Target, an acyltransferase from Lactobacillaceae: MINLGTNGPPTKHDINSVLKTVGSKRQIFWINTRVPRHWQNTTNRLISQTAKKHANVHVVNWYRASKGHAGWFASDRVHVDLTGAIHYTHTLAAEIAKDLN

Starting binder, a nanobody: QVQLQESGGGLVQPGGSLRLSCSASGSDSIFPLMGWYRQALGKQRELVANIIIYGIEIYIDSVKGRFTISRDNAKNMVYLQMNSLKPEDTAVYFCNANELLGPLGGSFVLYWGQGTQVTVSS

Folding the sequences together gives this model.
């Protein structure tokens, strides 16, 4: 299973380090999370705040896209299954197409 | 840094075939997600096909059964075999690679090629 941001919120140090390494010319697509964890909303808010501050950071709203789709998740309700991976990829691709135009 | 280079575009008649190739250089990383997008004149860039590192292939409906995406992880290559081409497949085709940013789970940096023109015309 690919790590899809299910280990809790990153620190601001981690965010700043990644932004410095990537620079402002490359586009970052950050997929928010749907997990049955107390830190979900904090993580998603941090993602949105980072995108608001940095023009090269784009939110991919997986939280909204996956609403009502328990069948897209593995039995742990955290990681996507095969169907979920397909929809996860489509959600990312749709945002990429939207934000590059 | 990472550079993507497409090849294999050209002019073909309806019903013809083309094979697009894309090489990624400047990184030893294997990309979790690679794919092909296309942009027809006057339209937005749209997904054509993606392939995940585990080999799962994802296609838009209009190309299912006609296009096949594949990858060679050892060479950091992605391919698009396009069969039964139609005039509506005419577009610039862009290779895309998505690099996962380790400390920021669920975040990707995108790399794009410069594009290769595919024209399907009689």
């Amino acid at each position: 299973m690919i790590n899809l941001g299910t280990n809790g919120p990153p620190t601001k140090h981690d965010i700043n380090s990644v932004l410095k390494t990537v620079g402002s010319k490359r586009q970052i697509f950050w997929i928010n999370t749907r997990v049955p964890r107390h830190w979900q909303n904090t993580t998603n808010r941090l993602i949105s705040q980072t995108a608001k501050k940095h023009a090269n950071v784009h939110v991919v709203n997986w939280y909204r896209a996956s609403k009502g789709h328990a069948g897209w998740f593995a039995s742990d309700r955290v990681h996507v299954d095969l169907t979920g991976a397909i929809h996860y990829t489509h959600t990312l691709a749709a945002e990429i197409a939207k934000d590059l135009n | 840094q990472v550079q993507l280079q497409e090849s294999g575009g050209g002019l073909v008649q309806p019903g013809g075939s083309l094979r697009l190739s894309c090489s990624a250089s400047g990184s030893d990383s294997i990309f979790p997600l690679m794919g092909w997008y296309r942009q027809a004149l006057g339209k937005q860039r749209e997904l054509v096909a993606n392939i995940i590192i585990y080999g799962i292939e994802i296609y838009i409906d209009s190309v299912k059964g006609r296009f096949t995406i594949s990858r060679d992880n050892a060479k950091n290559m992605v391919y698009l075999q396009m069969n039964s081409l139609k005039p509506e497949d005419t577009a610039v085709y862009f290779c895309n690679a998505n690099e996962l940013l380790g400390p920021l789970g669920g975040s990707f940096v995108l790399y794009w090629g410069q594009g290769t023109q595919v024209t399907v015309s009689s």

The site comprised a target strand, Ile28 to Ile31, and two helical patches, one around Val18 and the other around Thr89 to Ile96. The binder's CDR3 loop paired with the strand and reached the first patch, while CDR1, CDR2 and the framework met the second. All structures and binding effects here were computed, not measured. Numbering runs sequentially along each chain, without an antibody scheme. Replaced residues are always the binder's, and the residues they touch are the target's.

The first mutant combined Pro32Glu, Leu104Met and Phe108Tyr. Pro32 had touched target Ile2, Leu104 a patch including Pro10, Asp14 and Trp30, and Phe108 Ile31 and Leu92. These replacements left predicted binding about where it was, and were not kept. Met104 and Tyr108 touched less, but Tyr108 retained the backbone hydrogen bond to target Phe29, perhaps preserving the strand pairing.

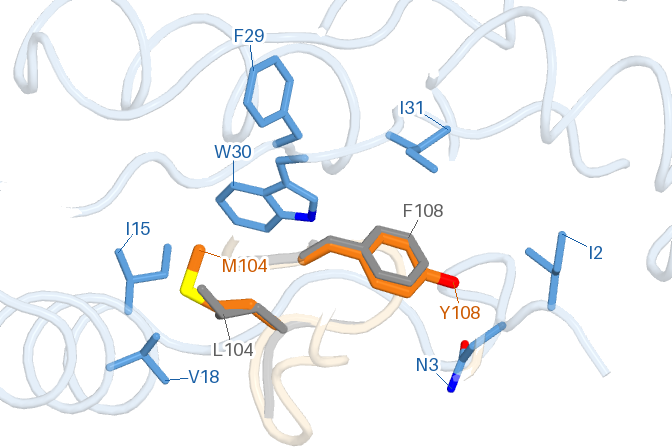
Leu104Met and Phe108Tyr near target Val18, Phe29, Trp30 and Ile31, with old side chains gray, new ones orange and target residues blue. In every panel, a dashed line is a polar contact in that particular model; the text follows the consensus of the predictions, so the two can differ.

Ile53Arg, Leu104Phe and Val109Lys replaced residues that grazed target Ile2, lay against Val18 and Trp30, and touched Val22 and Arg26, respectively. So edited, the binder was predicted to bind far less strongly. No reliable pose emerged, though a lysine beside target Arg26 could plausibly be repelled.

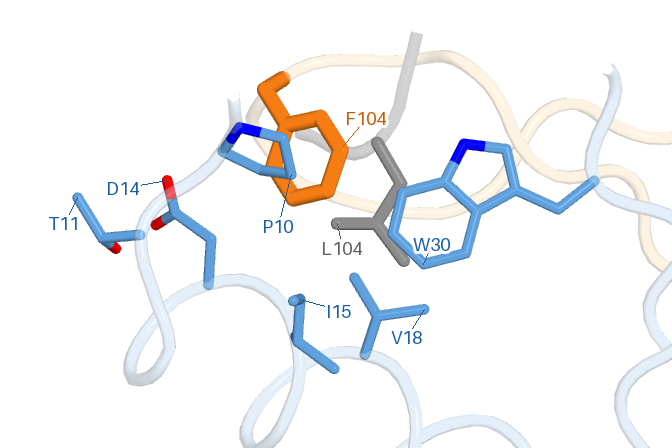
Leu104Phe, laid onto the earlier pose, near target Pro10, Val18 and Trp30.

Ser107Val and Leu110Ala changed a serine against target Trp30 and a leucine against Phe29 and Ile96. This mutant seemed, in the model, to bind far more strongly, and became the best design so far. Val107 still met Trp30, Ala110 kept only Phe29, and binder Trp112 gained a hydrogen bond to target Asp99. Valine is nonpolar and suits strands, while alanine may have let the framework settle closer; either could have helped.

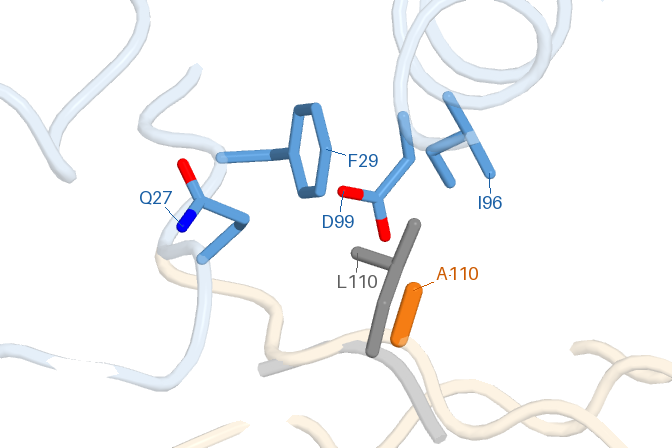
Leu110Ala near target Phe29, Ile96 and Asp99.

Next came Ile52Ser, Val109Gln and Ala110Trp, where the old residues touched target Thr89, Val22 with Arg26, and Phe29. Placed in the best design so far, they shifted predicted binding very unfavorably. Trp110 reached Leu92 and Ile96, but Ser52 hardly met Thr89. Added bulk at 110 or lost packing at 52 may have been responsible.

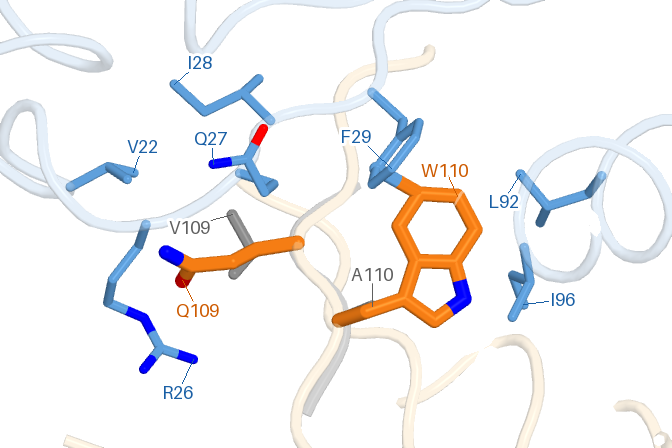
Ala110Trp and Val109Gln near target Arg26, Phe29 and Ile96.

Leu33Pro, Gly106Pro and Ala110Gly altered a leucine on target Thr89 and Leu92, a glycine backbone-bonded to Ile31, and the alanine on Phe29. With these replacements, the binder was expected to bind more strongly, and all were carried forward. Pro33 rested on Leu92, Ala93 and Ile96, Pro106 added packing on Leu4, Gly5 and Ile31, and Gly110 formed a backbone hydrogen bond with Gln27. The prolines probably stiffened their loops while the strand pairing lengthened.

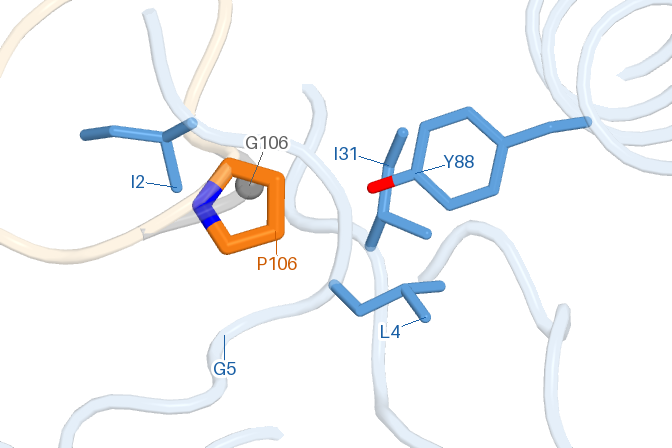
Gly106Pro near target Leu4, Gly5 and Ile31.

Ile52Leu, Asn98Asp and Tyr111Trp followed. Ile52 had lain on target Thr89 and His90, Asn98 had brushed Ile96, and Tyr111 had met Arg26. The mutant appeared far weaker in predicted binding than the best design so far. Trp111 kept Arg26, but the pose moved, Leu52 made only glancing contact, and binder Pro33 left its helical patch. Leucine's different branching may have fitted poorly.

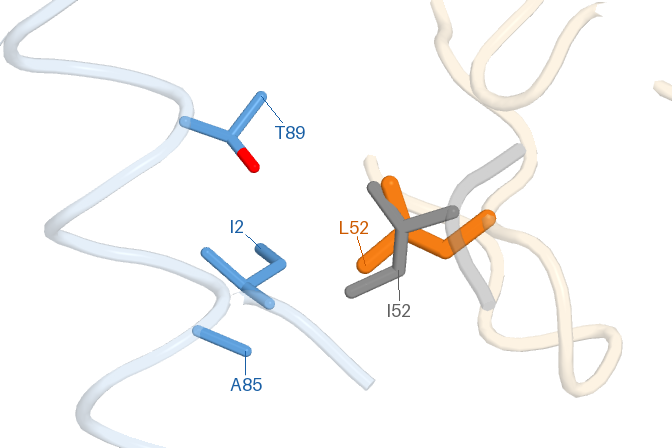
Ile52Leu near target Ala85 and Thr89, with the old binder laid onto the new pose.

In Ile53Phe, Ile56Pro and Gly105Ser, the old residues touched target Ala85, Ile86 and Thr89, touched Ile86, and skimmed Gly5, respectively. The replacements shifted computed binding unfavorably. Ser105 hydrogen-bonded to Trp30 and Pro56 spread along the helix, but Phe53 lost its hold there, which may have outweighed those gains.

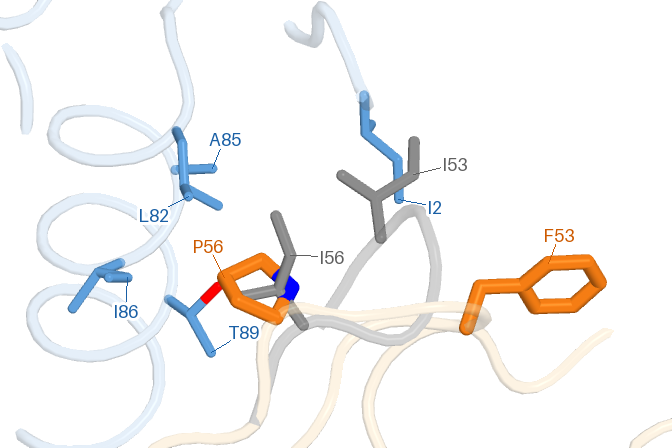
Ile53Phe and Ile56Pro near target Ala85, Ile86 and Thr89, with the old binder laid onto the new pose.

Ile58Leu, Leu101Pro and Pro106Leu replaced contacts with target His90, with Val18 and Val22 (both faint), and with Leu4, Gly5 and Ile31. Edited this way, the binder was predicted to bind much less strongly. Leu58 scarcely reached His90, and Leu106 kept its backbone bond but no longer packed against Ile31. Moving the proline may have reshaped CDR3.

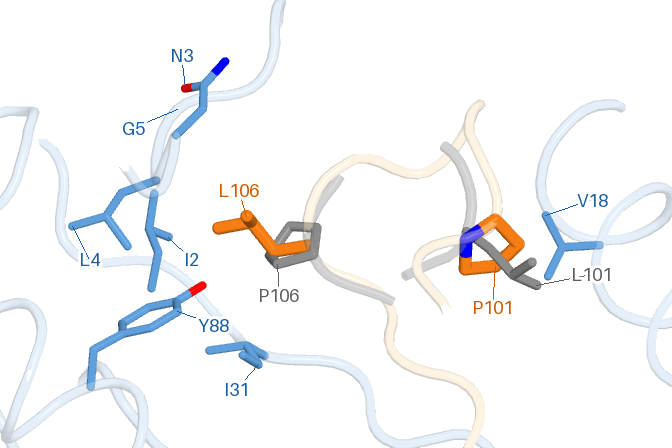
Pro106Leu and Leu101Pro near target Leu4, Val18 and Ile31.

Another mutant carried Ile53Val, Val109Ala and Gly110Leu. Ile53 had lain along the target helix, Val109 on Val22 and Arg26, and Gly110 had paired with Gln27. Its modelled binding seemed far weaker. The pose shifted and both shortened side chains lost their packing. Leu110 kept the Gln27 bond and took up target Ile96, possibly displacing binder Pro33.

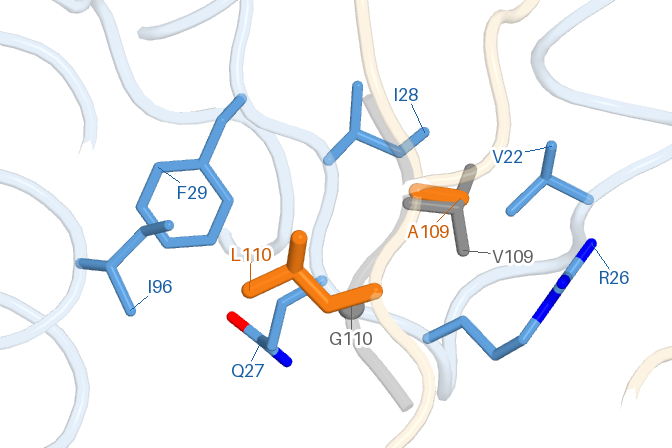
Gly110Leu and Val109Ala near target Gln27, Phe29 and Ile96.

Ile52Thr, Phe108Tyr and Tyr111Asp changed residues against target Thr89 and His90, Ile31 and Leu92, and Arg26. Together they moved predicted binding sharply in the unfavorable direction. Asp111 formed a salt bridge with Arg26 and Tyr108 kept its contacts, but Thr52 lost His90. An exposed salt bridge often repays little, since water competes for both charges.

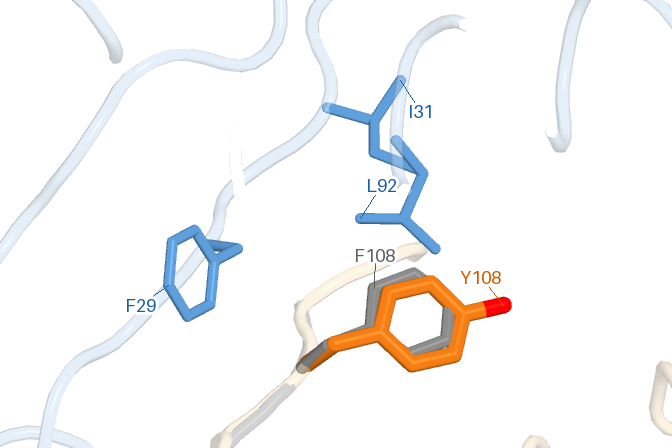
Phe108Tyr near target Phe29, Ile31 and Leu92.

Tyr54Gly, Gly102Leu and Gly105His replaced a tyrosine on target Leu82, Ala85 and Ile86, a glycine without a steady partner, and a glycine skimming Gly5. With them, the binder was expected to bind more strongly, making this the best design so far. Gly54 had no lasting contact, but Leu102 covered Asp14 and Val18 and His105 met Pro10. Binder Leu104 gave up those partners and backbone-bonded to target Gly5, so CDR3 probably gained by redistributing its contacts.

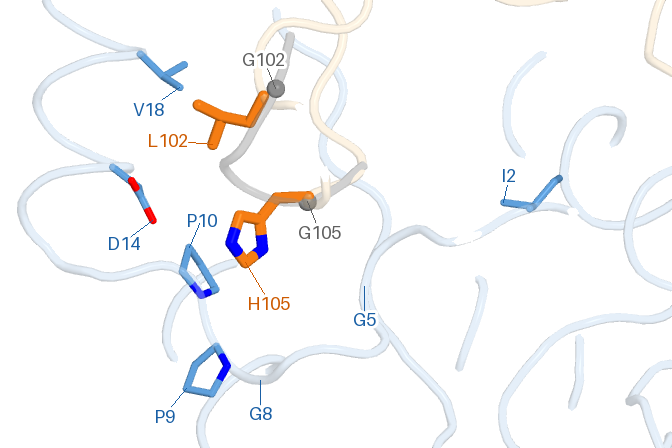
Gly105His and Gly102Leu near target Pro10, Asp14 and Val18.

Pro32Glu and Asn98Tyr altered light contacts, with target Thr89 and Leu92 and with Phe29 and Ile96. The mutant appeared, by prediction, to bind far less strongly. Glu32 found no stable partner, while Tyr98 settled on Phe29 and Ile96. Since Glu32 had been tolerated in an earlier setting, the tyrosine may have crowded binder Pro33, which lost target Ala93 and Ile96.

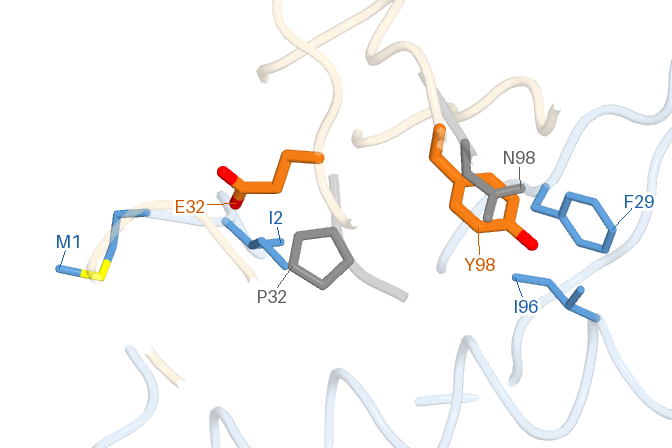
Asn98Tyr and Pro32Glu near target Ile2, Phe29 and Ile96.

Ile52Thr, Leu102Gly and Gly110Leu changed residues that met target Ile86, Thr89 and His90, covered Asp14 and Val18, and paired with Gln27. They shifted expected binding very unfavorably. Thr52 kept only Thr89, Gly102 had no steady contact, and Leu110 traded the Gln27 bond for Phe29 and Ile96. Weakening several anchors at once was the likely cost.

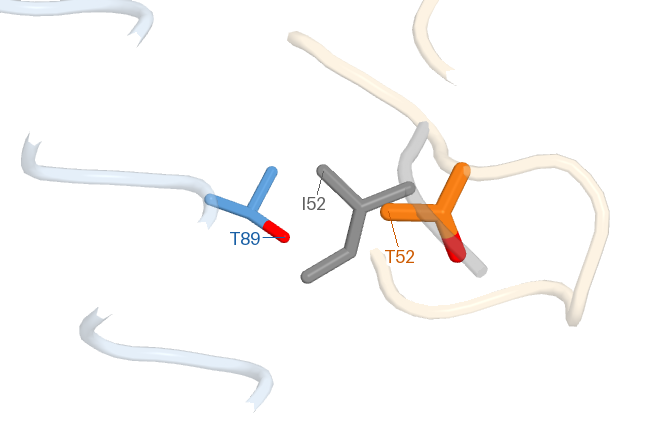
Ile52Thr near target Thr89, with the old binder laid onto the new pose.

Pro32Leu, Phe108Trp and Gly110Ser came next. Pro32 had grazed target Thr89 and Leu92, Phe108 had lain on Ile31 and Leu92, and Gly110 had bonded to Gln27. Given these replacements, the binder was modelled as binding much less strongly. Trp108 kept its partners, but Leu32 had none and Ser110 lost the Gln27 bond, so smallness alone may not have sufficed at 110.

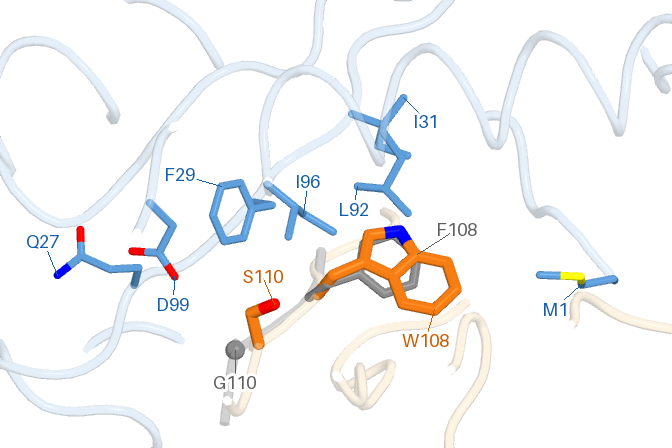
Phe108Trp and Gly110Ser near target Gln27, Phe29 and Leu92.

Leu104His and Pro106Gly replaced a leucine backbone-bonded to target Gly5 and the proline on Leu4, Gly5 and Ile31. This mutant seemed far weaker in computed binding. Both backbone bonds survived and His104 reached Asn7, but Gly106 lost the proline's packing and probably loosened the loop.

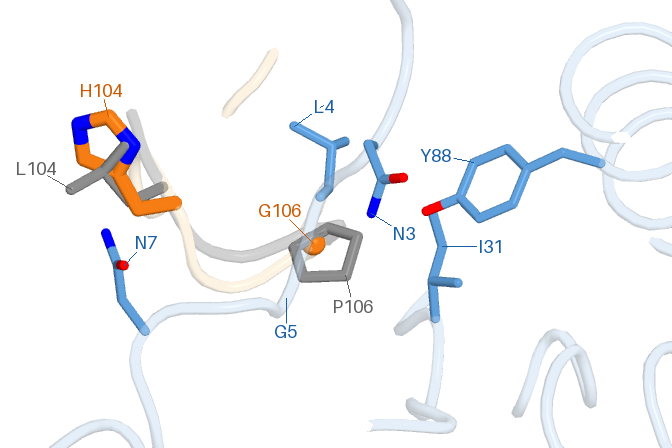
Pro106Gly and Leu104His near target Leu4, Gly5, Asn7 and Ile31.

Asn50Glu and Tyr111Ile changed a faint contact with target Ala93 and the ring against Arg26. The pair shifted predicted binding strongly for the worse. Glu50 lay against Thr89, and Ile111 lost Arg26. Partly burying a charge, or removing an aromatic partner for arginine, could each have been costly.

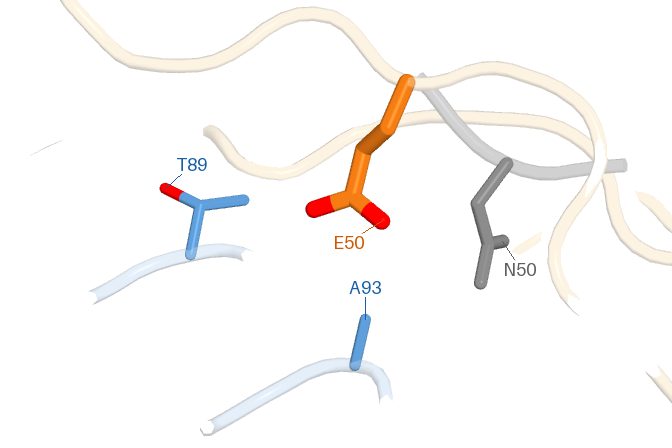
Asn50Glu near target Thr89 and Ala93.

Phe31Ser, Pro106Leu and Val107Ile replaced residues on target Leu4, Thr89 and Leu92, on Leu4, Gly5 and Ile31, and on Val18 and Trp30. So changed, the binder was expected to bind far less strongly. Leu106 kept its contacts, but Ser31 had no steady partner and Ile107 lost Val18. Removing the aromatic ring probably uncovered nonpolar surface.

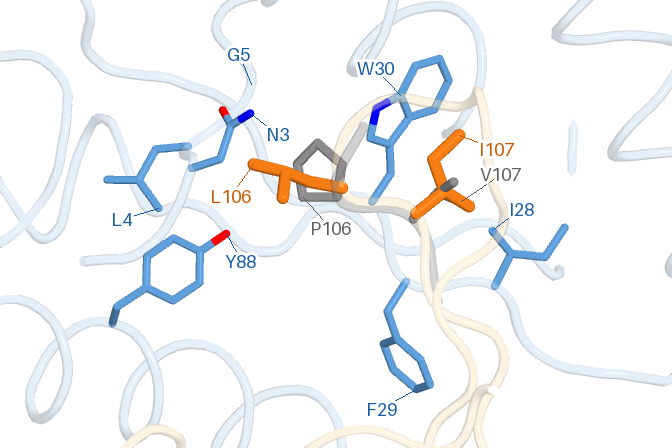
Pro106Leu and Val107Ile near target Leu4, Gly5 and Trp30.

Pro33Arg, Phe108Glu and Gly110Ser altered the proline on target Leu92, Ala93 and Ile96, the ring on Ile31 and Leu92, and the glycine paired with Gln27. The mutant appeared to bind far less strongly in the prediction. No dependable pose was found, plausibly because charges now faced a nonpolar surface.

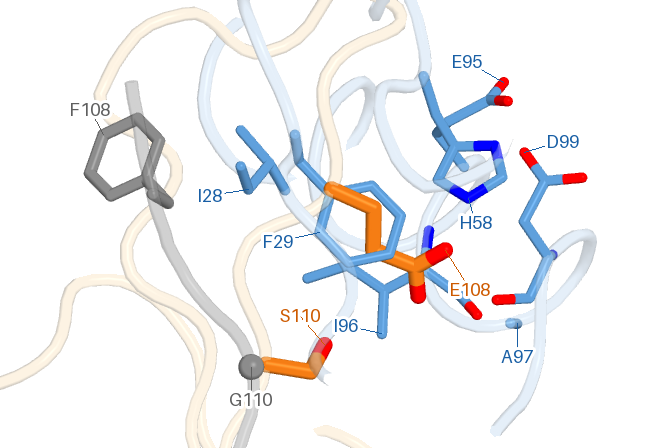
Phe108Glu and Gly110Ser, laid onto the earlier pose, near target Phe29 and Ile96.

Asn98Ile, Leu102Tyr and Phe108Met changed residues that brushed target Phe29 and Ile96, covered Asp14 and Val18, and lay on Ile31 and Leu92. They shifted modelled binding very unfavorably. Met108 kept its partners, but the pose moved and Tyr102 only skimmed Val18. Ile98 pressed on target Ile96, perhaps again at the expense of binder Pro33.

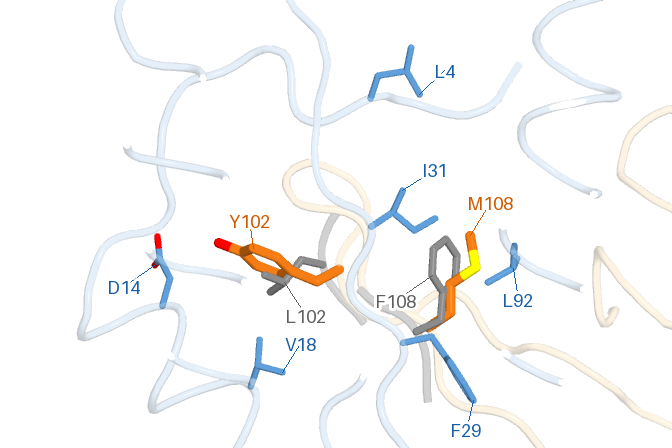
Phe108Met and Leu102Tyr near target Val18, Ile31 and Leu92.

The best design overall carried Leu33Pro, Tyr54Gly, Gly102Leu, Gly105His, Gly106Pro, Ser107Val and Leu110Gly. It was predicted to bind far more strongly than the start, with a confidently modelled interface.

Final binder: QVQLQESGGGLVQPGGSLRLSCSASGSDSIFPPMGWYRQALGKQRELVANIIIGGIEIYIDSVKGRFTISRDNAKNMVYLQMNSLKPEDTAVYFCNANELLLPLHPVFVGYWGQGTQVTVSS

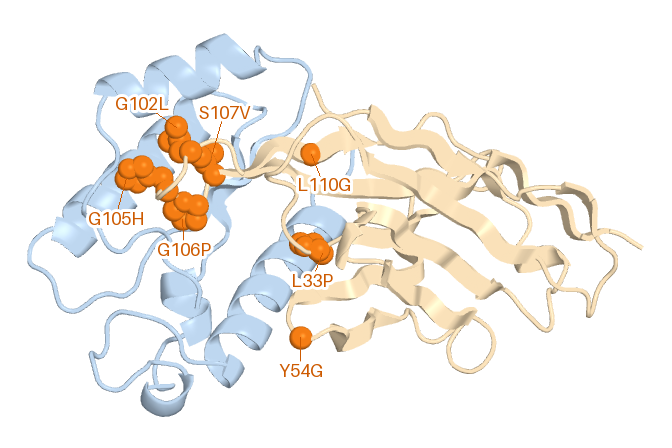
The final complex, with the target pale blue, the binder pale orange and side chains that differ from the start as orange spheres.

The predictions favored a binder whose CDR3 backbone paired with target Gly5, Gln27, Phe29 and Ile31, with nonpolar side chains alongside. In the binder, that meant a rigid proline at 106, valines at 107 and 109, an aromatic ring at 108 and glycine at 110, supported by Leu102 on target Val18 and Tyr111 on target Arg26. Against the target helix from Ala85 to Ile96, they favored binder Phe31, Pro33 and the branched isoleucines at 52 and 53.

They disfavored charges facing nonpolar patches, bulk at binder positions 98 and 110, and shortening the CDR2 isoleucines. Most mutants with weaker predicted binding after binder Pro33 arrived lost its contact with target Ala93 and Ile96, even when they gained contacts elsewhere. Because replacements always came in groups, these preferences remained inferences about combinations, with no single residue's contribution isolated.